# Fitting an antibody to an aminoglycoside phosphotransferase domain

Acidic, basic and greasy side chains lie close together on this mostly helical site, and a binder must accommodate them all as it displaces water. The target is an aminoglycoside phosphotransferase domain-containing protein from Actinomycetes, and the binder is an antibody Fv.

Target: MHTDLHVDQFLISNDHCVRVIDWGWPSAGAAWVDTALLVIRLILAGHTPAEAEAWAHTVPSFSTTSRDHLAALTSYVAGLWTYRAASGQIPHSHRRARIARDYAAHCVTNASRHHIHV

Starting binder: VH: EVQLQQSGAELVKPGASVKLSCKASGYTFTLSPMHWVKQRPGQGLEWIGLISESAKLEYYNEKFKTRATLTVDKSSSTAYMQLSSLTSEDSAVYYCARSLRRDRSTGFHVWGTGTTVTVSS VL: QIVLTQSPALMAASPGEKVTITCSVSSSVSTNYLHWYQQKSETSPKPWIYGTSNLDSGVPIRFSGSGSGTSYSLTISSLEAEDAATYYCQQNESLPYTFGGGTKLEIK

The two are predicted to dock like this:
């Protein structure tokens, strides 16, 4: 799969997600990261991105997080879940990987629109 | 399979309140949000709002925000919409609707039977 | 908020004709979040097409949907009498969710 970096080095957990993503990352990113991961879980449960983000914007740390950071995090999660599904590590995980990819694309599009309008 | 059974027709006076119910059955469905939609006679569809117990979230169309209250009773699988300060413009059929979890679909897959509310003096 | 404008509001066509109903959207929406419903008189709306082009269960293959951005359509390749209904488009890309004004399709 990878050349110089193992997938396990990008673990998604409160502690490990903060530690792995902390390369040049702002020190208080843990709260918005947890909120962003819950957005993905809400979408898995049947919410649209708009509904899940409406909830997330009630959390102050999320509402002030840059669109670029959210696009980066969601792209990382989409890549990880796609890899785990393709490699057979997690049975019946293709649906969640696809949902994560769709949400990452949504976030990337939003970040791109903001750059254009800035 | 998921079904949404709504309460019976309501005849109410202007200024009163009404509380409509929507009972979900078919417990193999996801915990997706419940939506409410208004349709005046011979008119189109107007989205009122949503309630999600899993997200602890209610979101209202601004038009209804001050008069509508959405709630859920988890133990009975029943969603409610209370609409206050009724006027003749509130005479309509009210639907509950729910999106079933699908790979890429978020549309309203299941619609309730509808409750007719008539506001007359 | 996003306004959906359907055209025509009312139309009539003969059995066997090709019918196209359009839905113009005031701001671009992703194809995942544009849906169509069929409603017959005195019944609840039925899910018909989801995510622009995916037929819901039980929808005849003579129906199709297409579009992107701000322009979407529902097409019936060969009209049948049972297709007489009102068709609504809907977006759930942005809150508040909105519906088109509807297209009432009648059989000549």
């Amino acid at each position: 799969m990878h050349t110089d970096l193992h997938v396990d080095q990008f673990l998604i957990s409160n502690d490990h997600c903060v530690r792995v993503i902390d390369w040049g990352w702002p020190s208080a990113g843990a709260a918005w990261v947890d909120t962003a991961l819950l957005v993905i879980r809400l979408i898995l449960a049947g919410h649209t991105p708009a509904e899940a983000e409406a909830w997330a914007h009630t959390v102050p740390s999320f509402s002030t997080t840059s669109r670029d950071h959210l696009a980066a995090l969601t792209s990382y999660v989409a890549g990880l879940w796609t890899y785990r599904a393709a490699s057979g590590q997690i049975p019946h995980s293709h649906r969640r990987a696809r949902i994560a990819r769709d949400y990452a694309a949504h976030c990337v599009t939003n970040a791109s629109r903001h750059h254009i309008h800035v | 399979e998921v079904q949404l059974q709504q309460s019976g027709a309501e005849l109410v006076k202007p200024g009163a309140s009404v509380k409509l119910s929507c009972k979900a059955s078919g417990y193999t469905f996801t915990l997706s949000p419940m939506h409410w939609v208004k349709q005046r006679p011979g008119q189109g569809l107007e989205w009122i709002g949503l309630i999600s117990e899993s997200a602890k979230l209610e979101y209202y169309n601004e038009k209804f925000k001050t008069r509508a209250t959405l709630t859920v009773d988890k133990s009975s699988s029943t969603a409610y919409m209370q609409l206050s300060s009724l006027t003749s413009e509130d005479s309509a059929v009210y639907y509950c609707a729910r999106s079933l979890r699908r790979d890429r679909s978020t549309g309203f897959h299941v619609w309730g039977t509808g409750t007719t509310v008539t506001v007359s003096s | 908020q996003i306004v959906l404008t359907q055209s025509p509001a009312l139309m009539a066509a003969s059995p066997g004709e090709k019918v196209t109903i359009t839905c113009s959207v005031s701001s671009s929406v992703s194809t995942n979040y544009l849906h169509w419903y069929q409603q017959k008189s005195e019944t609840s709306p039925k899910p018909w097409i989801y995510g622009t082009s995916n037929l819901d269960s039980g929808v005849p293959i003579r129906f199709s949907g297409s579009g992107s951005g701000t322009s979407y359509s529902l097409t019936i390749s060969s009209l049948e009498a049972e297709d007489a209904a009102t068709y609504y488009c809907q977006q759930n890309e942005s809150l508040p969710y909105t519906f088109g004004g509807g297209t009432k399709l009648e059989i000549k």

The structures here are computed, so every effect on binding is a prediction rather than a measurement. H: and L: mark the binder's heavy and light chains, each numbered sequentially; target residues have no prefix. Each variant is compared with its parent, the best design so far.

## H:S105R

Problem: H:Ser105, in CDR-H3, makes no steady target contact. What is the predicted binding verdict on H:S105R?

Solution: Unfavorable: much weaker binding. The variant has no reliable pose and is dropped. Extra positive charge near Arg98 may be unwelcome, though no contact establishes this.

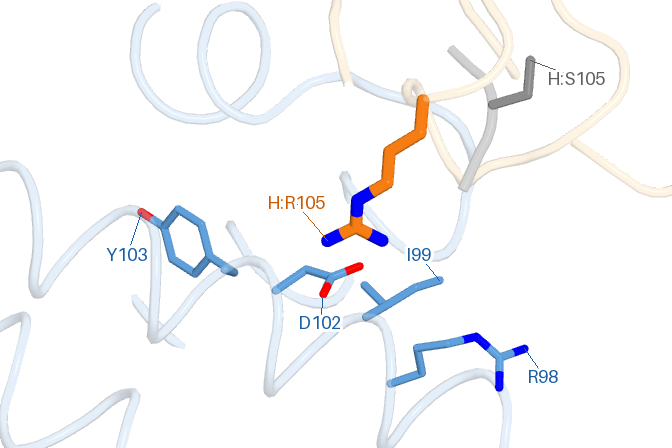
H:S105R overlaid on the parent's pose near Arg98 and Asp102, with the old side chain gray, the new orange and target residues blue. Throughout, dashed lines are the polar contacts of just the one model drawn; a bond that most other predictions lack is treated as absent in the text.

## H:L57Q

Problem: H:Leu57, in CDR-H2, packs against Trp55. Claim: H:L57Q is a better predicted binder than the parent. Agree or disagree?

Solution: Disagree; it is predicted to bind far worse and is dropped. No convincing pose emerges, perhaps because a polar amide covers the tryptophan ring less well than leucine does.

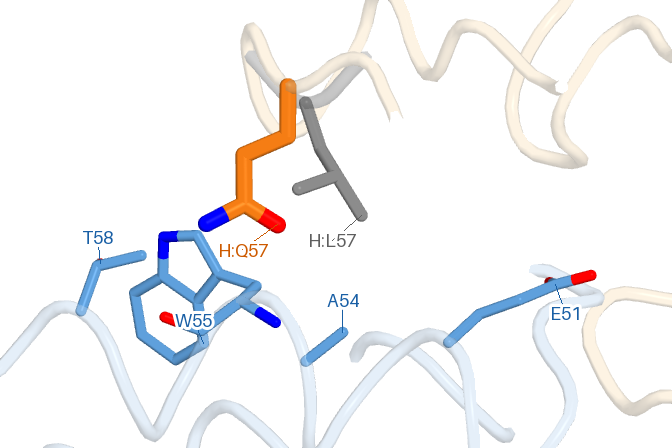
H:L57Q overlaid on the parent's pose near Ala54 and Trp55.

## H:T30V/H:Y59N/L:N92T

Problem: H:Thr30 (CDR-H1) has no steady contact, H:Tyr59 (CDR-H2) rests on Ala54, and L:Asn92 (CDR-L3) grazes Thr48. Is this variant predicted to strengthen or weaken binding?

Solution: Predicted to weaken it greatly, so the parent stays. The pose is uncertain. Losing the tyrosine's packing could matter, but the three effects cannot be separated.

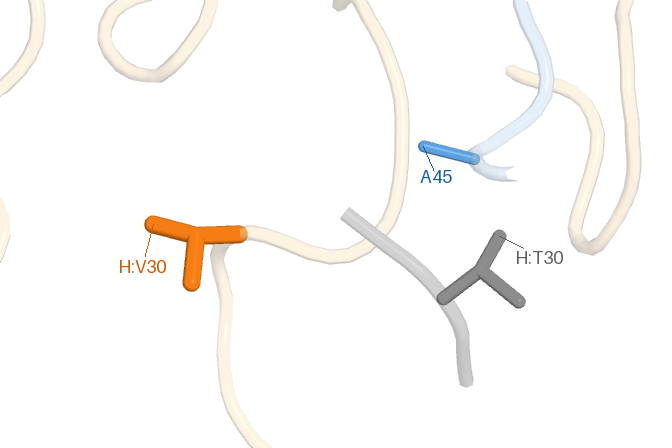
H:T30V overlaid on the parent's pose near Ala45.

## H:R104D

Problem: H:Arg104, in CDR-H3, forms a salt bridge with Asp102 while lying against the like-charged Arg98. Compared with the parent, does H:R104D improve predicted binding?

Solution: Yes, predicted binding improves, and this becomes the parent. The aspartate forms salt bridges with both Arg95 and Arg98. Turning repulsion into attraction probably outweighs losing the Asp102 pairing. Elsewhere, H:Arg101 gains contacts with Gly46 and His47.

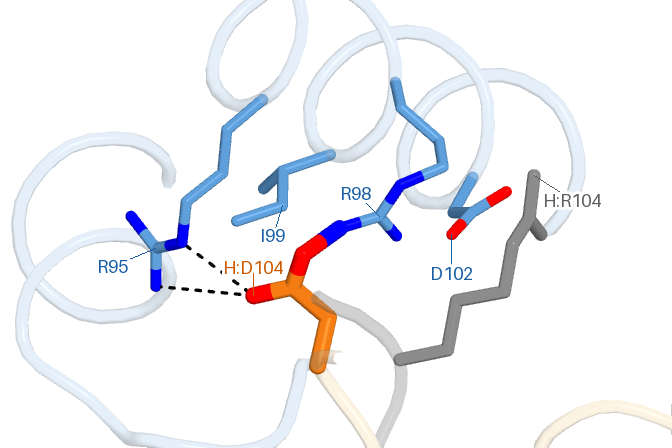
H:R104D with Arg95, Arg98 and Asp102.

## H:A55L

Problem: H:Ala55, in CDR-H2, packs against Leu42. If H:A55L were built, would it be expected to beat the parent?

Solution: Most likely, yes, and by a wide predicted margin; it becomes the parent. Leucine keeps Leu42 and also reaches His47 and Trp55. It probably buries hydrophobic surface that alanine leaves exposed, more than offsetting the loss of H:Ser52's hydrogen bond to His47 and some packing on Glu51.

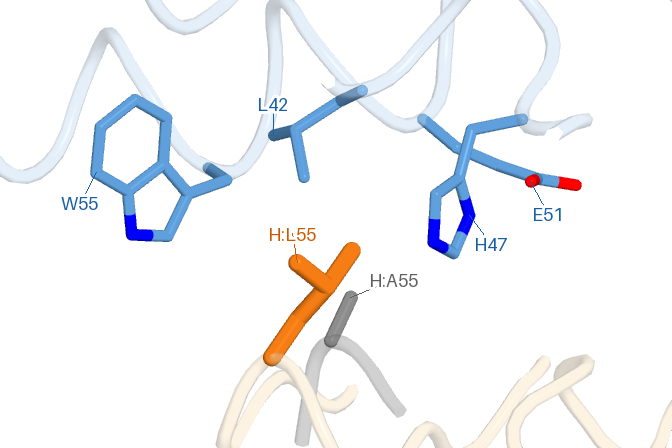
H:A55L with Leu42, His47 and Trp55.

## H:D104Y

Problem: H:Asp104 pairs with Arg95 and Arg98. If we make H:D104Y, do we lose predicted affinity?

Solution: Yes, predicted affinity falls, so aspartate stays. Tyrosine packs against both arginines and Ile99 but cannot form salt bridges. Negative charge appears to be worth more here than added surface.

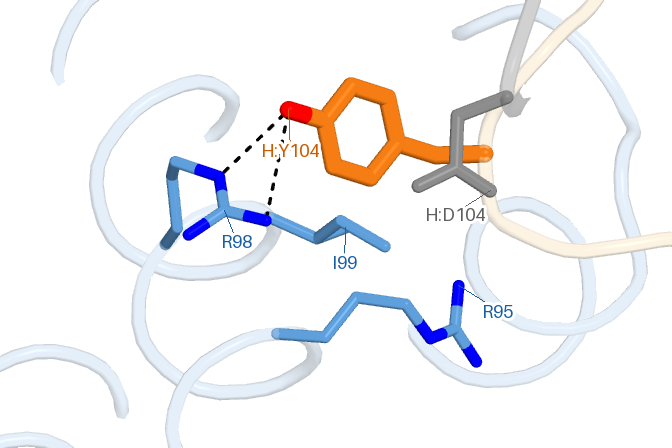
H:D104Y with Arg95, Arg98 and Ile99.

## H:S32L

Problem: H:Ser32, in CDR-H1, has no steady target contact. What is the predicted binding verdict on H:S32L?

Solution: Indifferent: no real change, and the parent stays. Leucine settles against Gly46 and His47 in the target's loop, but H:Arg101 loses a hydrogen bond to His47 and some light-chain packing disappears. The gains and losses may cancel.

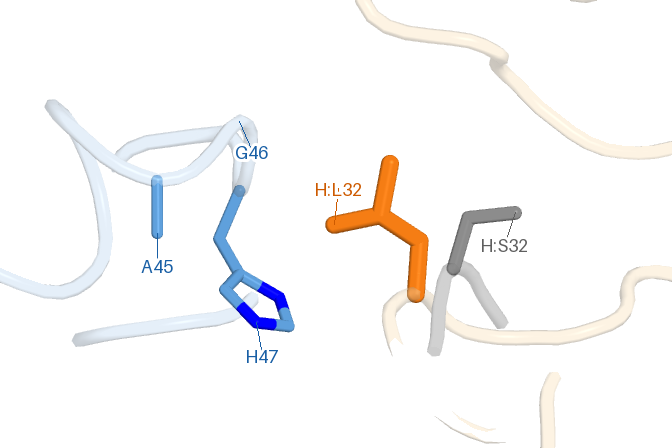
H:S32L with Gly46 and His47.

## H:L31R/L:S27T/L:N92G

Problem: H:Leu31 (CDR-H1) brushes His47, L:Ser27 (CDR-L1) brushes Arg113, and L:Asn92 packs against Thr48. Claim: this variant is a better predicted binder than the parent. Agree or disagree?

Solution: Disagree; predicted binding is far worse, and it is dropped. The threonine packs on Arg113, while the arginine only skims Ala45 and His47, and the glycine skims Thr48 and Ala50. Glycine may loosen CDR-L3, but no mutation can be blamed individually.

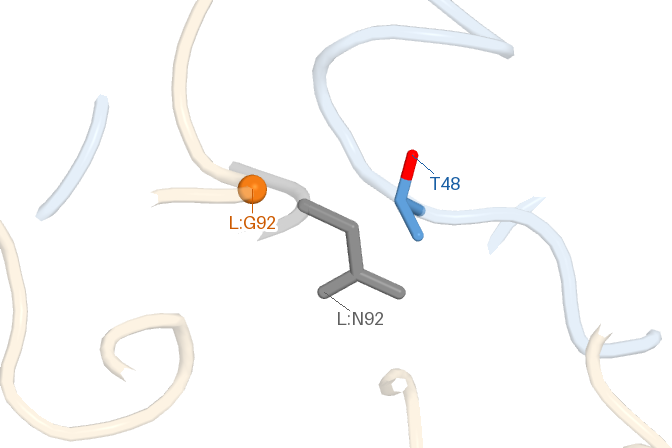
L:N92G beside Thr48.

## H:S52L

Problem: H:Ser52, in CDR-H2, now makes only glancing contact with His47. Is H:S52L predicted to strengthen or weaken binding?

Solution: Predicted to weaken it sharply, so serine stays. The variant finds no dependable pose. One possibility is that there is too little room for leucine beside His47.

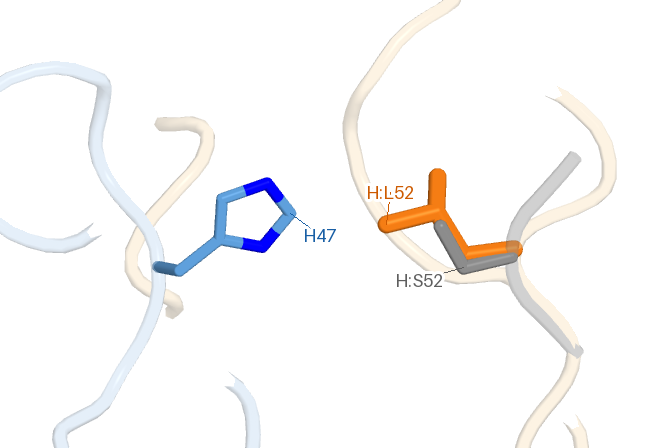
H:S52L overlaid on the parent's pose near His47.

## H:R101Y

Problem: H:Arg101, in CDR-H3, packs on Gly46 and His47 and hydrogen-bonds to His47 and the Ala45 backbone. Does H:R101Y improve on the parent's predicted binding?

Solution: No, predicted binding is on a par, and the parent stays. Tyrosine hydrogen-bonds to the Ile43 backbone and packs on Ala45 and Gly46. Either these contacts replace the old ones, or neither set contributes much.

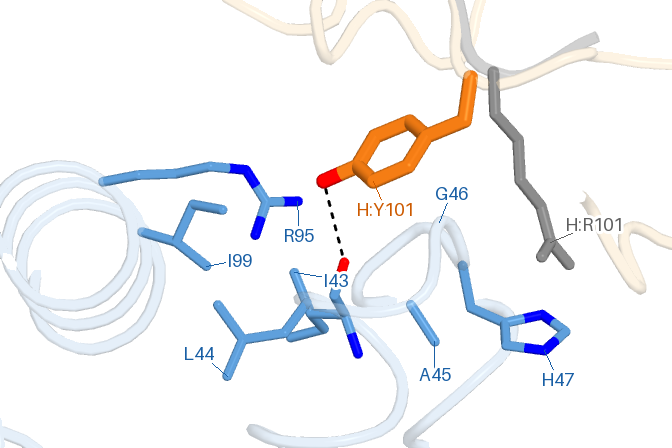
H:R101Y with Ile43, Ala45, Gly46 and His47.

## H:R101G

Problem: H:R101G removes the side chain that touches Ala45, Gly46 and His47. Would this variant be expected to beat the parent?

Solution: Probably not; they are predicted to be even, and arginine is retained. Glycine makes no steady contact. Since arginine, tyrosine and glycine fare alike, this side chain probably adds little net binding.

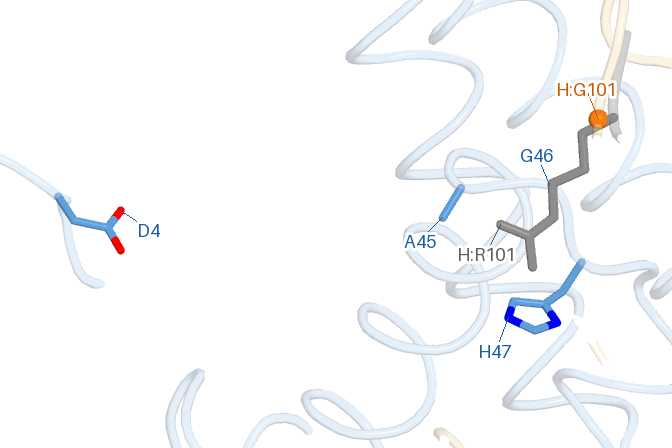
H:R101G near Ala45, Gly46 and His47.

## H:S105R/L:N92T/L:Y97V

Problem: H:Ser105 has no steady contact, and L:Asn92 packs on Thr48. L:Tyr97, in CDR-L3, hydrogen-bonds to Thr48 and Glu51 and packs on Ala50 and Glu51. If we make these mutations, do we lose predicted affinity?

Solution: No, we gain predicted affinity, and this becomes the parent. The pose shifts. L:Thr92 packs on Thr48, and its backbone hydrogen-bonds to Thr48 and the Ala50 backbone. L:Val97 merely grazes Ala50, while H:His35 and H:Leu50 take up contact with Glu51. H:Arg105 has no steady contact, and H:Leu55 leaves His47.

The smaller valine may let CDR-L3 reseat, but no mutation is isolated. H:S105R and L:N92T both appear in earlier, much poorer variants, which suggests that context matters.

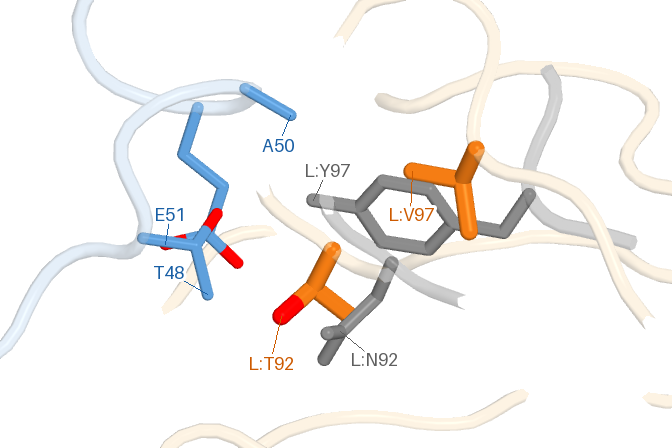
L:N92T and L:Y97V with Thr48, Ala50 and Glu51.

## H:L50Y

Problem: H:Leu50, in CDR-H2, packs against Glu51. What is the predicted binding verdict on H:L50Y?

Solution: Unfavorable: much weaker binding, so leucine stays. Tyrosine keeps the packing and adds a hydrogen bond to the Glu51 backbone. However, H:His35 loses its packing on Glu51, H:Tyr59 on His57, and L:Ser30 on Asp102. The larger ring may push these neighbors out of place.

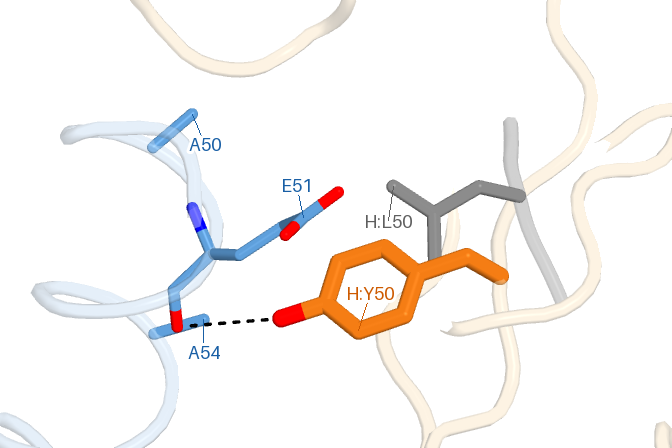
H:L50Y with Ala50, Glu51 and Ala54.

## H:S32L/L:E93S/L:S94E

Problem: H:Ser32 has no steady contact. In CDR-L3, L:Glu93 packs on Pro49 and His106 and shares a backbone hydrogen bond with Ala50, while L:Ser94 brushes Ala50 and His106. Claim: this variant is a better predicted binder than the parent. Agree or disagree?

Solution: Disagree; it is predicted to bind far worse and is dropped. L:Ser93 hydrogen-bonds to His106, L:Glu94 forms a salt bridge with Arg113, and H:Leu32 finds no steady partner. The pose shifts, costing position 93's backbone bond and CDR-H2 packing on Glu51, Ala54 and His57. These losses probably outweigh the new bonds, though the responsible mutation is unknown.

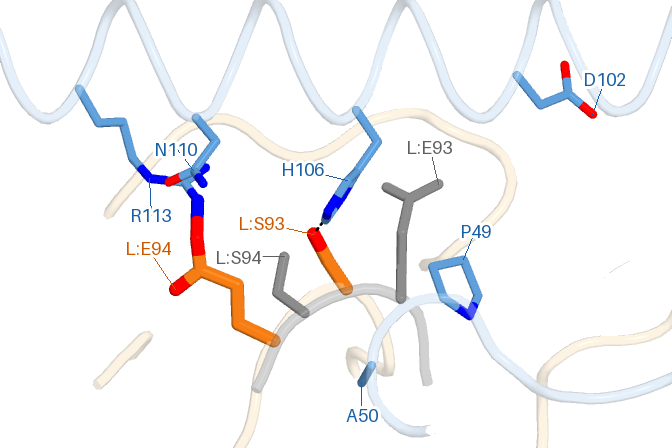
L:E93S and L:S94E with Pro49, Ala50, His106 and Arg113.

## The resulting design

The best design carries H:A55L/H:R104D/H:S105R/L:N92T/L:Y97V. It is predicted to bind far better than the start, and its interface is modeled with confidence.

Final binder: VH: EVQLQQSGAELVKPGASVKLSCKASGYTFTLSPMHWVKQRPGQGLEWIGLISESLKLEYYNEKFKTRATLTVDKSSSTAYMQLSSLTSEDSAVYYCARSLRRDDRTGFHVWGTGTTVTVSS VL: QIVLTQSPALMAASPGEKVTITCSVSSSVSTNYLHWYQQKSETSPKPWIYGTSNLDSGVPIRFSGSGSGTSYSLTISSLEAEDAATYYCQQTESLPVTFGGGTKLEIK

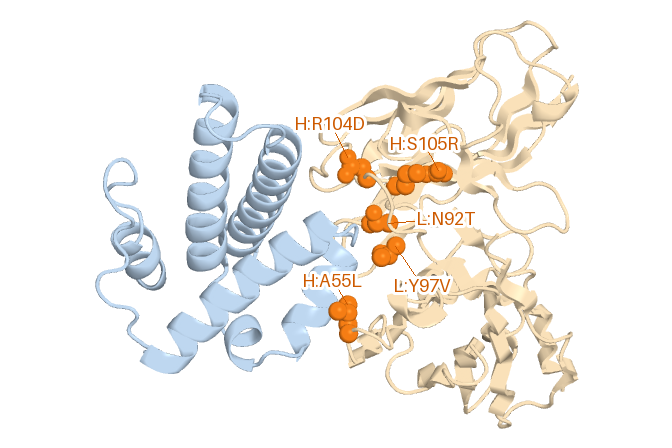
The final complex, with the target pale blue, the binder pale orange and side chains that differ from the start as orange spheres.

## What this target wants

The predictions favor an acidic side chain at H:104, facing Arg95 and Arg98, and leucines at H:55 and H:57 to cover Trp55. The favored pose also places H:Tyr59 on Ala54 and His57, H:His35 and H:Leu50 on Glu51, and the backbones of L:Thr92 and L:Glu93 along Thr48 and Ala50. That arrangement comes with a small valine at L:97, whose separate contribution is untested. H:101 tolerates very different residues.

The predictions disfavor arginine or tyrosine at H:104, a polar amide at H:57, and added bulk at H:50 or H:52. They also caution against gaining a hydrogen bond or salt bridge at the expense of established packing.